# Designing a minibinder for a YdcF family protein

The target is a YdcF family protein from Myxococcota, possibly a single domain of it.

Target sequence: MYDALVLLGCRIGPGRALSATAERRVEAAARAFAAGLGPSVIVSGGRRWDGHAEAEVLAEALLARGVPEHALVLELLSLSTCENARYSVELAREMGARELGVVTCDWHMRRALAAFERAGVLARPIPALTPALPIPARLVRAGRERVSFWVDRFATWGAL

Starting binder sequence: QRSMLEAYEEVRRRVSDQYDAAYVFRQDEDGDTVYYFRFRDRRTGRRVVFRVRADDPFDPFEAD

Co-folded model of the target and the binder:
Amino acid sequence: MYDALVLLGCRIGPGRALSATAERRVEAAARAFAAGLGPSVIVSGGRRWDGHAEAEVLAEALLARGVPEHALVLELLSLSTCENARYSVELAREMGARELGVVTCDWHMRRALAAFERAGVLARPIPALTPALPIPARLVRAGRERVSFWVDRFATWGAL
Amino acid sequence: QRSMLEAYEEVRRRVSDQYDAAYVFRQDEDGDTVYYFRFRDRRTGRRVVFRVRADDPFDPFEAD
Repeated sequence: MYDALVLLGCRIGPGRALSATAERRVEAAARAFAAGLGPSVIVSGGRRWDGHAEAEVLAEALLARGVPEHALVLELLSLSTCENARYSVELAREMGARELGVVTCDWHMRRALAAFERAGVLARPIPALTPALPIPARLVRAGRERVSFWVDRFATWGAL
Repeated sequence: QRSMLEAYEEVRRRVSDQYDAAYVFRQDEDGDTVYYFRFRDRRTGRRVVFRVRADDPFDPFEAD
């Protein structure tokens, strides 16, 4: 059980449509919230497309998936993974949230956890898993997922 | 009654381009829904906070 979930932003499609990457991340965050893994979701992402920030569009998608409005905290300044972590850790401290679950794609998780560690928090991974693909692509992605698994293990044990 | 994202859109349109939106969150105060919008002055980096009640006419004001 985490004190807060942190959903990391990614590229938004034209007309506020979610990319496949964004949709996977939103679905993972909504499932984690519905499973009771955290009472709130910090939605982090300040890059703008068509005048709308990542966090704004992702929050809209979370609301559509049943995450209540009162559970959402939007972080709208970050332009990089490093800033996602810095500003989300700042918000978490203001909220009294110490244990954080970070939601992002499995292939991005290593960089995300490293950024949170540099910001002063050993966050826990909540990966948005890559769907099954034809056999050759699945083997390549399984190798990346194993690397992400090792990063998560190191990040977890480093908190001691 | 306005949603958080509707209130944000209204505040964003009225706030000078001098400010960048930083944080948006909801707080319930004495049975009222209130939205907080923290902006950052691009020039100075100082924070400016606006409060907007979800059920009031849209006229945001700075909170201390």

All structures and binding effects described here are computed predictions, not experimental measurements.

## 1. R26Q

What happens when R26, in the binder's first strand, becomes glutamine?

Prediction: The variant ranks lower than the parent, meaning the best design so far, here the starting one. R26 lies against target E69 and H70 and forms a salt bridge with E69. Neutral glutamine cannot supply that charge pairing, which may be why the variant has no reliable modelled placement. R26 stays.

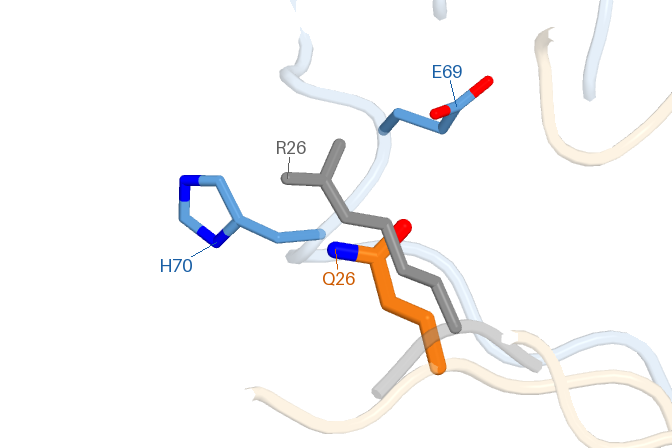
R26Q beside target E69 and H70, with the old side chain gray, the new one orange and target residues blue. Here and below, any dashes link polar atoms that lie close in one sampled model; the text counts only contacts that most of the models share.

## 2. M4I

Can isoleucine stand in for M4 in the binder's first helix?

Prediction: Predicted affinity is lower, so M4 remains. Methionine rests against target E69 and shares a backbone hydrogen bond with it, whereas the variant's binding position is uncertain. Isoleucine is also hydrophobic, but it branches at the beta carbon, right next to the backbone, and may fit this helix less comfortably.

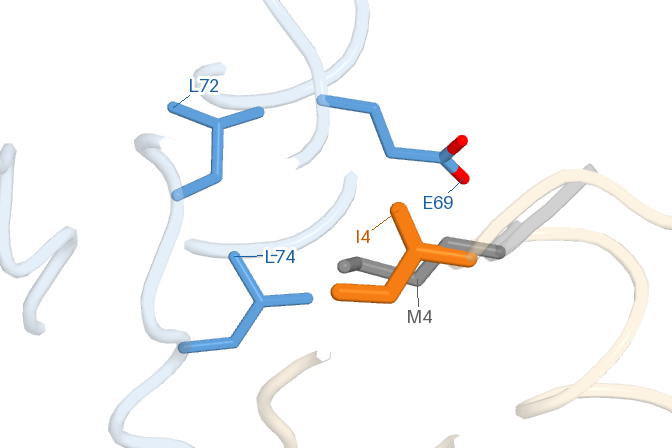
M4I with target E69, L72 and L74.

## 3. Y35R

How does arginine fare at position 35, in the binder's second strand?

Prediction: Y35R is expected to be a much weaker binder and is discarded. Y35 both touches target E69 and hydrogen bonds to it. Arginine could in principle pair with that glutamate, yet no dependable binding arrangement emerges. The ring's shape and hydroxyl position probably matter more than an opposite charge.

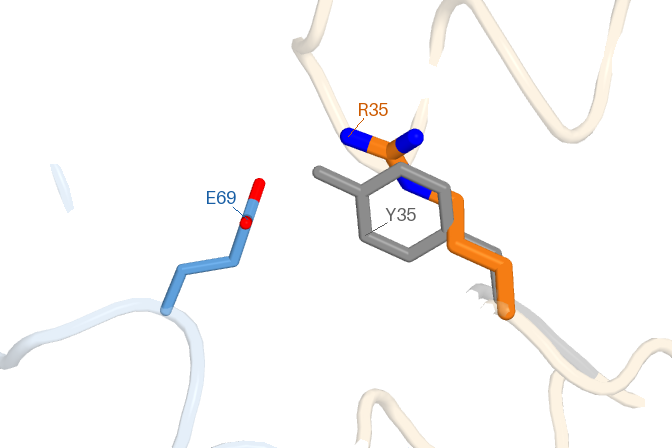
Y35R laid onto the parent's pose, near target E69.

## 4. Y8P

What does proline do in place of Y8, in the binder's first helix?

Prediction: It is predicted to destabilize the complex severely. Y8 lies against target E56 and L76 and hydrogen bonds to target R48. Proline has neither the reach nor the hydroxyl, and it lacks the backbone NH that a helix uses. Either problem could explain why the variant cannot be placed with confidence. Y8 is kept.

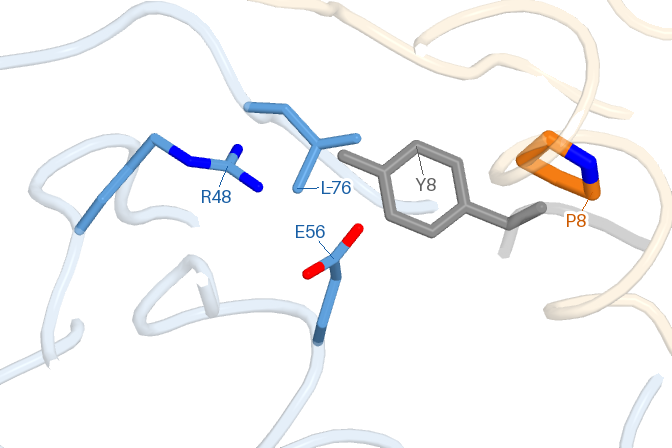
Y8P with target R48, E56 and L76.

## 5. M4V

How does valine compare with methionine at binder position 4?

Prediction: M4V ranks far lower, and the parent is unchanged. The contacts M4 makes with target E69 give way to an uncertain binding position. Valine is beta-branched like isoleucine but shorter, so the larger penalty may reflect poor helix fit combined with less reach.

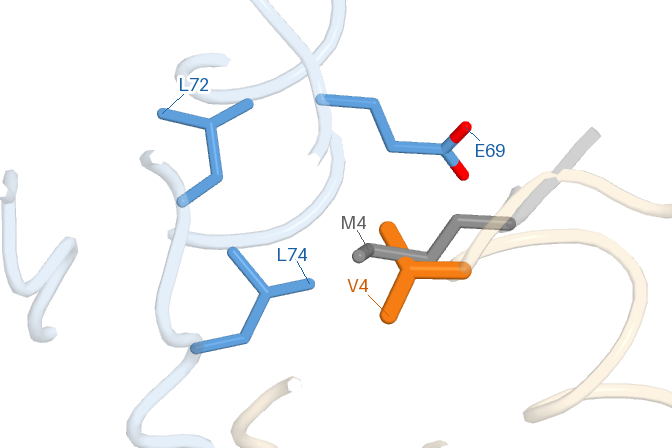
M4V with target E69, L72 and L74.

## 6. S3Y

What follows from putting tyrosine at S3, in the loop before the binder's first helix?

Prediction: The variant is expected to be a weaker binder and is dropped. S3 only grazes target E69, and the tyrosine version has no trustworthy placement. So slight a contact does not explain the loss, though a bulky ring might crowd this corner.

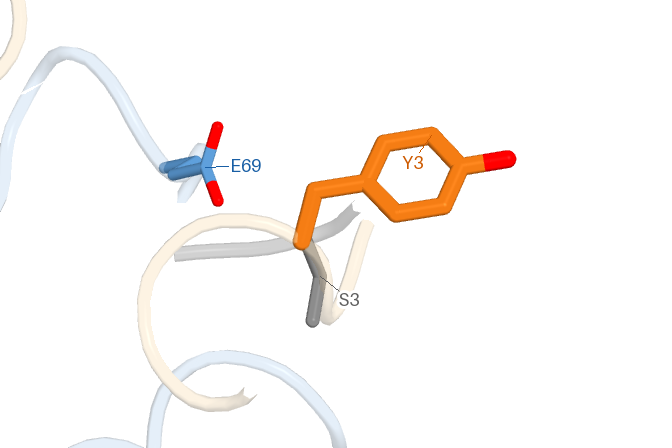
S3Y near target E69.

## 7. Y35H

Can histidine do the job of the binder's Y35?

Prediction: Predicted affinity is much lower, so Y35 stays. Histidine is aromatic and can donate a hydrogen bond, but it is shorter, and the model finds no convincing way to dock this variant. Together with Y35R, this suggests that target E69 suits tyrosine's particular geometry.

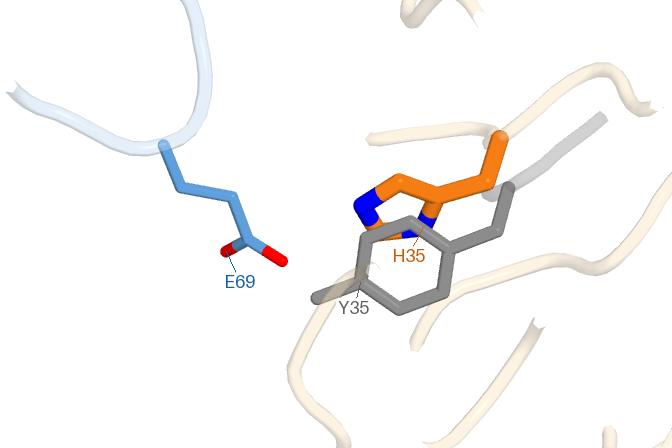
Y35H near target E69.

## 8. R12V

What if R12, in the binder's first helix, becomes valine?

Prediction: R12V ranks lower and is set aside. R12 sits near target R48, another positive charge, so removing it might seem helpful. Instead the binding position becomes uncertain. The contacts do not account for this, although valine's weaker preference for helices may contribute.

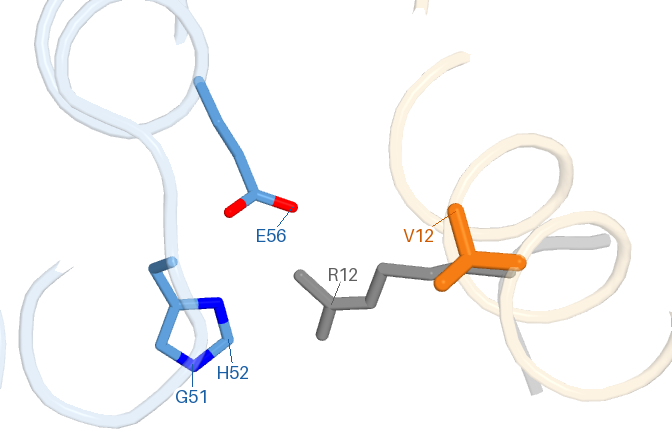
R12V laid onto the parent's pose, near target G51, H52 and E56.

## 9. M4F+Y8F

How does the binder's first helix respond to phenylalanine at both 4 and 8?

Prediction: The pair is predicted to destabilize the complex greatly, and neither replacement is kept. M4F puts a rigid ring where methionine meets target E69, while Y8F removes the hydroxyl available to target R48. The variant has no reliable placement, and the blame cannot be divided between the two.

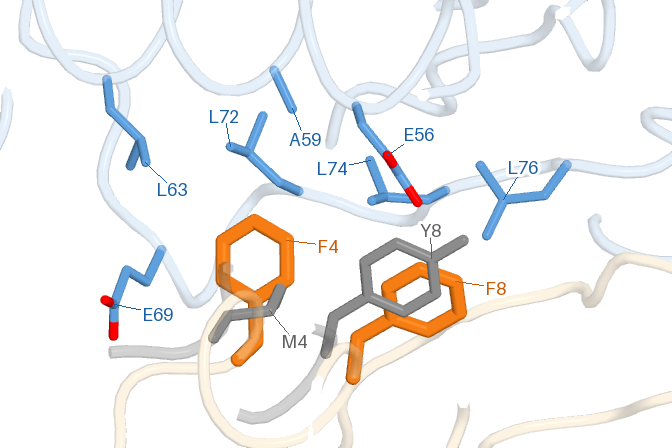
M4F+Y8F with nearby target residues, including E56, E69, L74 and L76.

## 10. V24A

What is the effect of trimming V24, in the binder's first strand, to alanine?

Prediction: V24A is expected to be a much stronger binder and becomes the parent. Like valine, alanine touches target L74 and pairs with it through a backbone-to-backbone hydrogen bond. Elsewhere, binder R47 loses its salt bridge with target E90. These contacts do not explain the gain, but a smaller side chain may let the two strands settle together more easily.

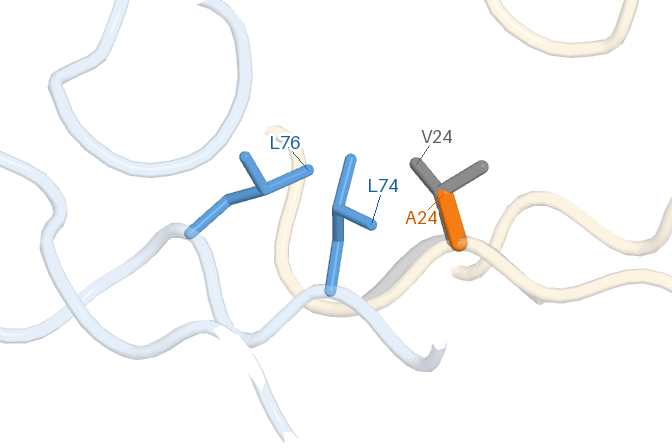
V24A with target L74 and L76.

## 11. L5I

Does it matter whether position 5 of the binder's first helix is leucine or isoleucine?

Prediction: With isoleucine, predicted affinity is lower, so L5 remains. Leucine lies against target E60, and isoleucine touches both E60 and E56. An added contact need not be an improvement, and beta branching may again be a liability in this helix.

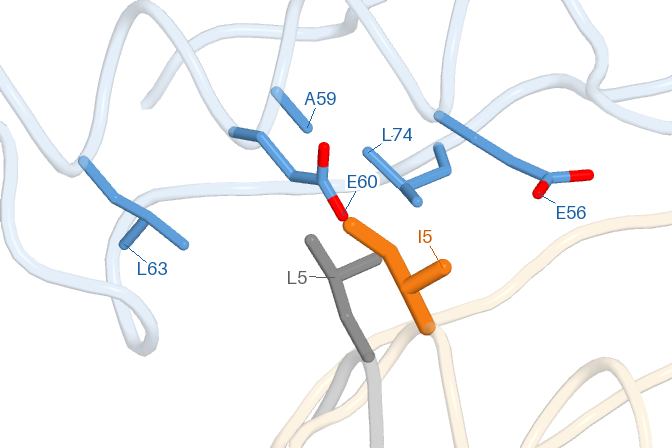
L5I with target E56, A59, E60, L63 and L74.

## 12. M4L+E62S

What comes of leucine at binder position 4 together with serine at 62, in a loop near the binder's end?

Prediction: This variant ranks higher and is the new parent. L4 preserves the backbone hydrogen bond and contact with target E69, though not the contact that M4 makes with target L74 in the parent. Neither E62 nor S62 touches the target consistently.

Leucine branches farther from the backbone than isoleucine or valine, so it plausibly suits the helix better. E62S also removes a negative charge from a binder facing many glutamates. Neither replacement is tested alone, so the credit belongs to the pair.

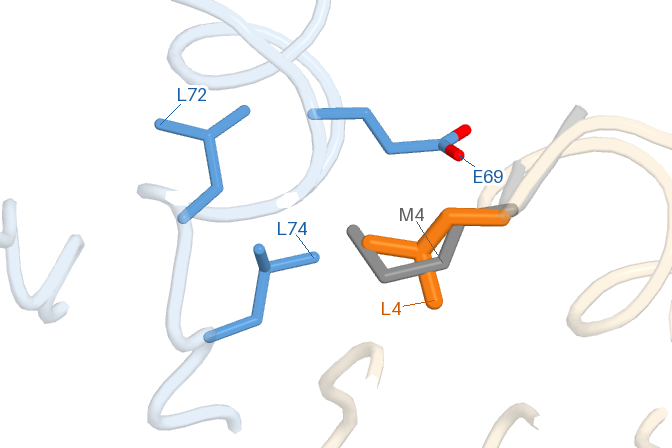
M4L with target E69, L72 and L74.

## 13. E9I

How does isoleucine perform at E9, in the binder's first helix?

Prediction: E9I is predicted to destabilize the complex markedly and is rejected. In this parent, E9 hydrogen bonds to target H52 while sitting near the like-charged target E56. Isoleucine makes no lasting target contact. Losing the hydrogen bond, perhaps along with some helix stability, apparently outweighs any relief from repulsion.

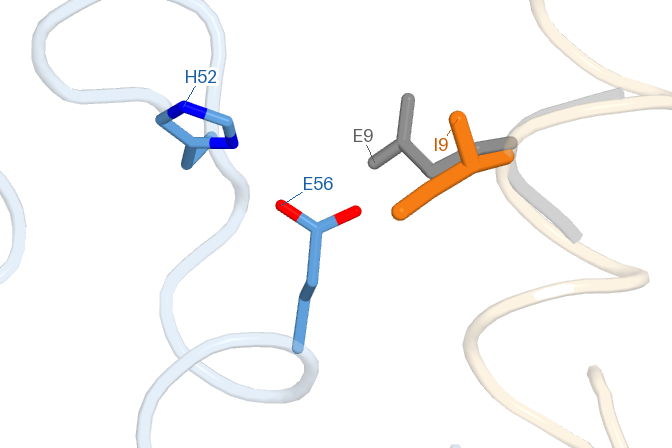
E9I with target H52 and E56.

## 14. D20E

What does lengthening D20 to glutamate do in the binder's first strand?

Prediction: Predicted affinity is about the same, and the parent stands. Aspartate just brushes target L77, while the longer glutamate rests against it. A charged side chain probably gains little from lying beside a leucine.

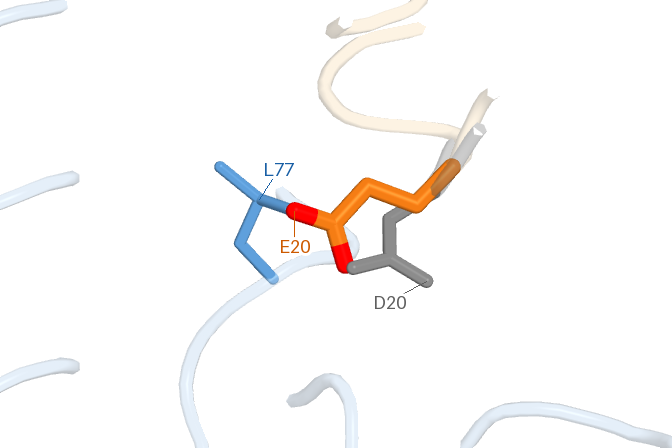
D20E beside target L77.

## 15. Y8R+Y23F

What happens with arginine at binder position 8 and phenylalanine at 23, in the first strand?

Prediction: The variant ranks far lower, and both replacements are dropped. R8 still touches target E56 and gains a salt bridge with it, but loses Y8's contact with target L76 and sits near the positive target R48. F23 keeps contact with target E75 and L91 but loses the hydrogen bond to target E90.

Binder E9 also no longer lies close to target E56. Neither that relief nor the new salt bridge appears to offset the costs, though the two replacements cannot be judged separately.

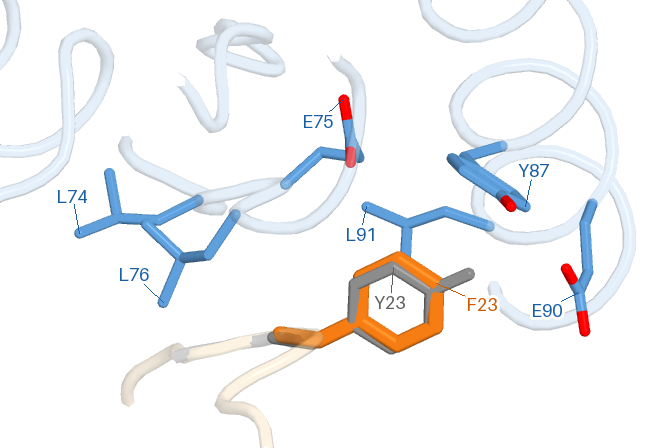
Y23F with nearby target residues, including E75, Y87, E90 and L91.

## 16. Y23A

What if the binder's Y23 is cut back to alanine?

Prediction: Y23A is expected to be a stronger binder and takes over as the parent. Tyrosine lies against target E75 and L91 and hydrogen bonds to E90, whereas alanine only skims target L74, L76 and L91. Binder R47 also loses its salt bridge with target E94.

The lost contacts do not explain the gain. Perhaps an aromatic ring hinders close strand pairing here. The result also suggests that the missing E90 hydrogen bond alone does not account for Y8R+Y23F.

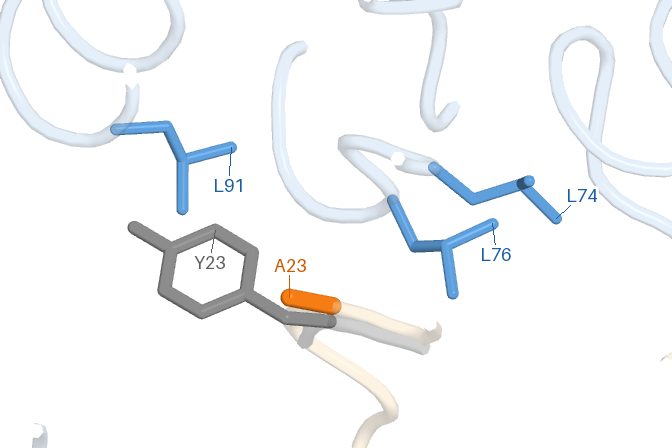
Y23A with the old binder laid onto the new pose, near target L74, L76 and L91.

## 17. R14A+D32R

How does the binder fare with alanine at 14, in its first helix, and arginine at 32, in its second strand?

Prediction: The variant ranks about level with the parent, which is retained. Neither position contacts the target steadily before or after, so these changes in charge probably lie too far from the interface to matter.

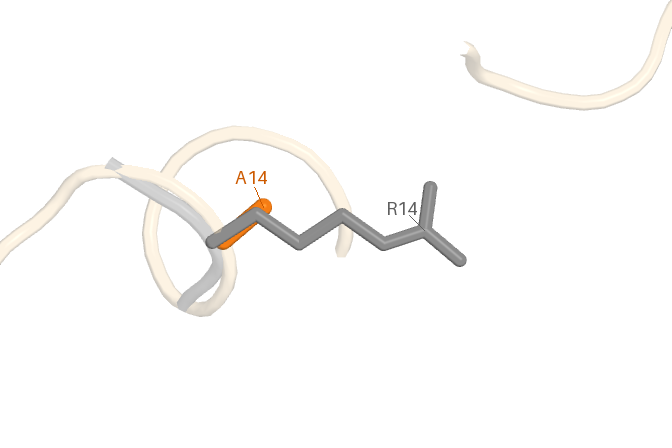
R14A, with no target residue close enough to be drawn.

## 18. D32R

What does the binder's D32R do on its own?

Prediction: Predicted affinity is essentially unchanged, and D32 stays. Position 32 still has no lasting target contact, although binder R12 comes near the like-charged target R48. Comparison with the previous variant suggests that R14A has little effect too.

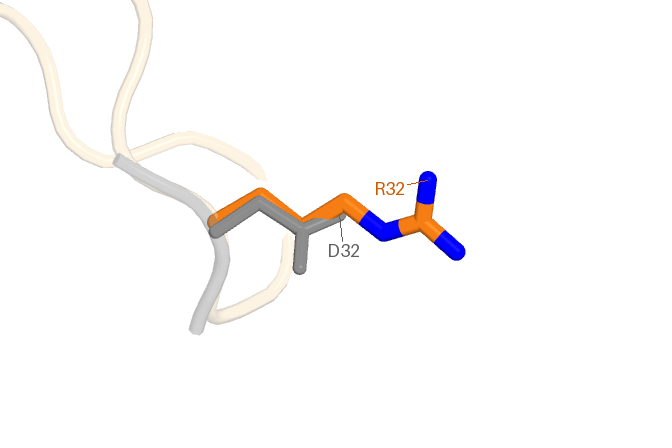
D32R, with no target residue near enough to show.

## 19. D20E+Q27H

What results from combining D20E with Q27H, both in the binder's first strand?

Prediction: The variant is expected to bind about as well as the parent, so neither replacement is adopted. E20 again leans on target L77, and position 27 makes no steady target contact with either side chain. Binder R47 regains its salt bridge with target E94, without evident benefit.

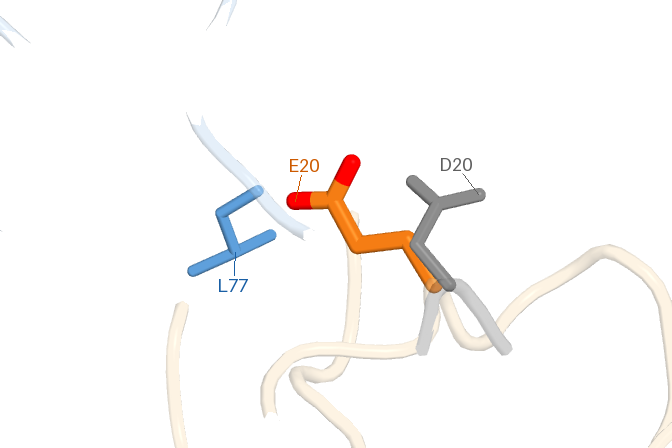
D20E next to target L77.

## What this target wants from a binder

The best design overall is M4L+Y23A+V24A+E62S. It ranks far higher than the starting design, and its interface is predicted with confidence.

Final binder sequence: QRSLLEAYEEVRRRVSDQYDAAAAFRQDEDGDTVYYFRFRDRRTGRRVVFRVRADDPFDPFSAD

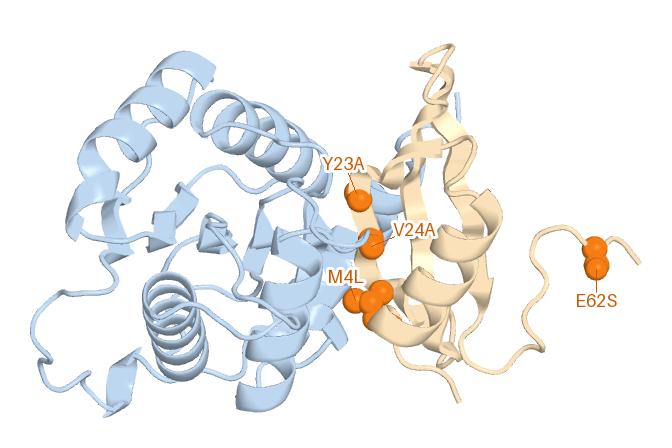
The final complex, with the target pale blue, the binder pale orange and side chains that differ from the start as orange spheres.

The predictions favor a binder strand paired with the target's strand, with backbone hydrogen bonds from binder A22 to target L76 and from binder A24 to target L74. Alanine is preferred to the original larger residues at 23 and 24. Alongside, binder A21 and F25 cover target L76 and V73, while binder R40 lies against target L77 and binder R38 forms a salt bridge with target E94. None of these supporting residues is varied.

Target E69 is a focal point, met by the binder's L4, R26 and Y35. The predictions favor keeping arginine's charge at 26 and tyrosine's ring and hydroxyl at 35. Leucine at 4 is supported only in combination with E62S.

Along the binder's helix, the favored residues are L5 against target E60 and L63, Y8 against target E56 and L76, and E9 despite its nearness to target E56. The predictions argue against beta-branched replacements at 4, 5, 9 and 12, proline at 8 and tyrosine at 3. They give no reason to add a contact or remove a like charge at the expense of a good fit.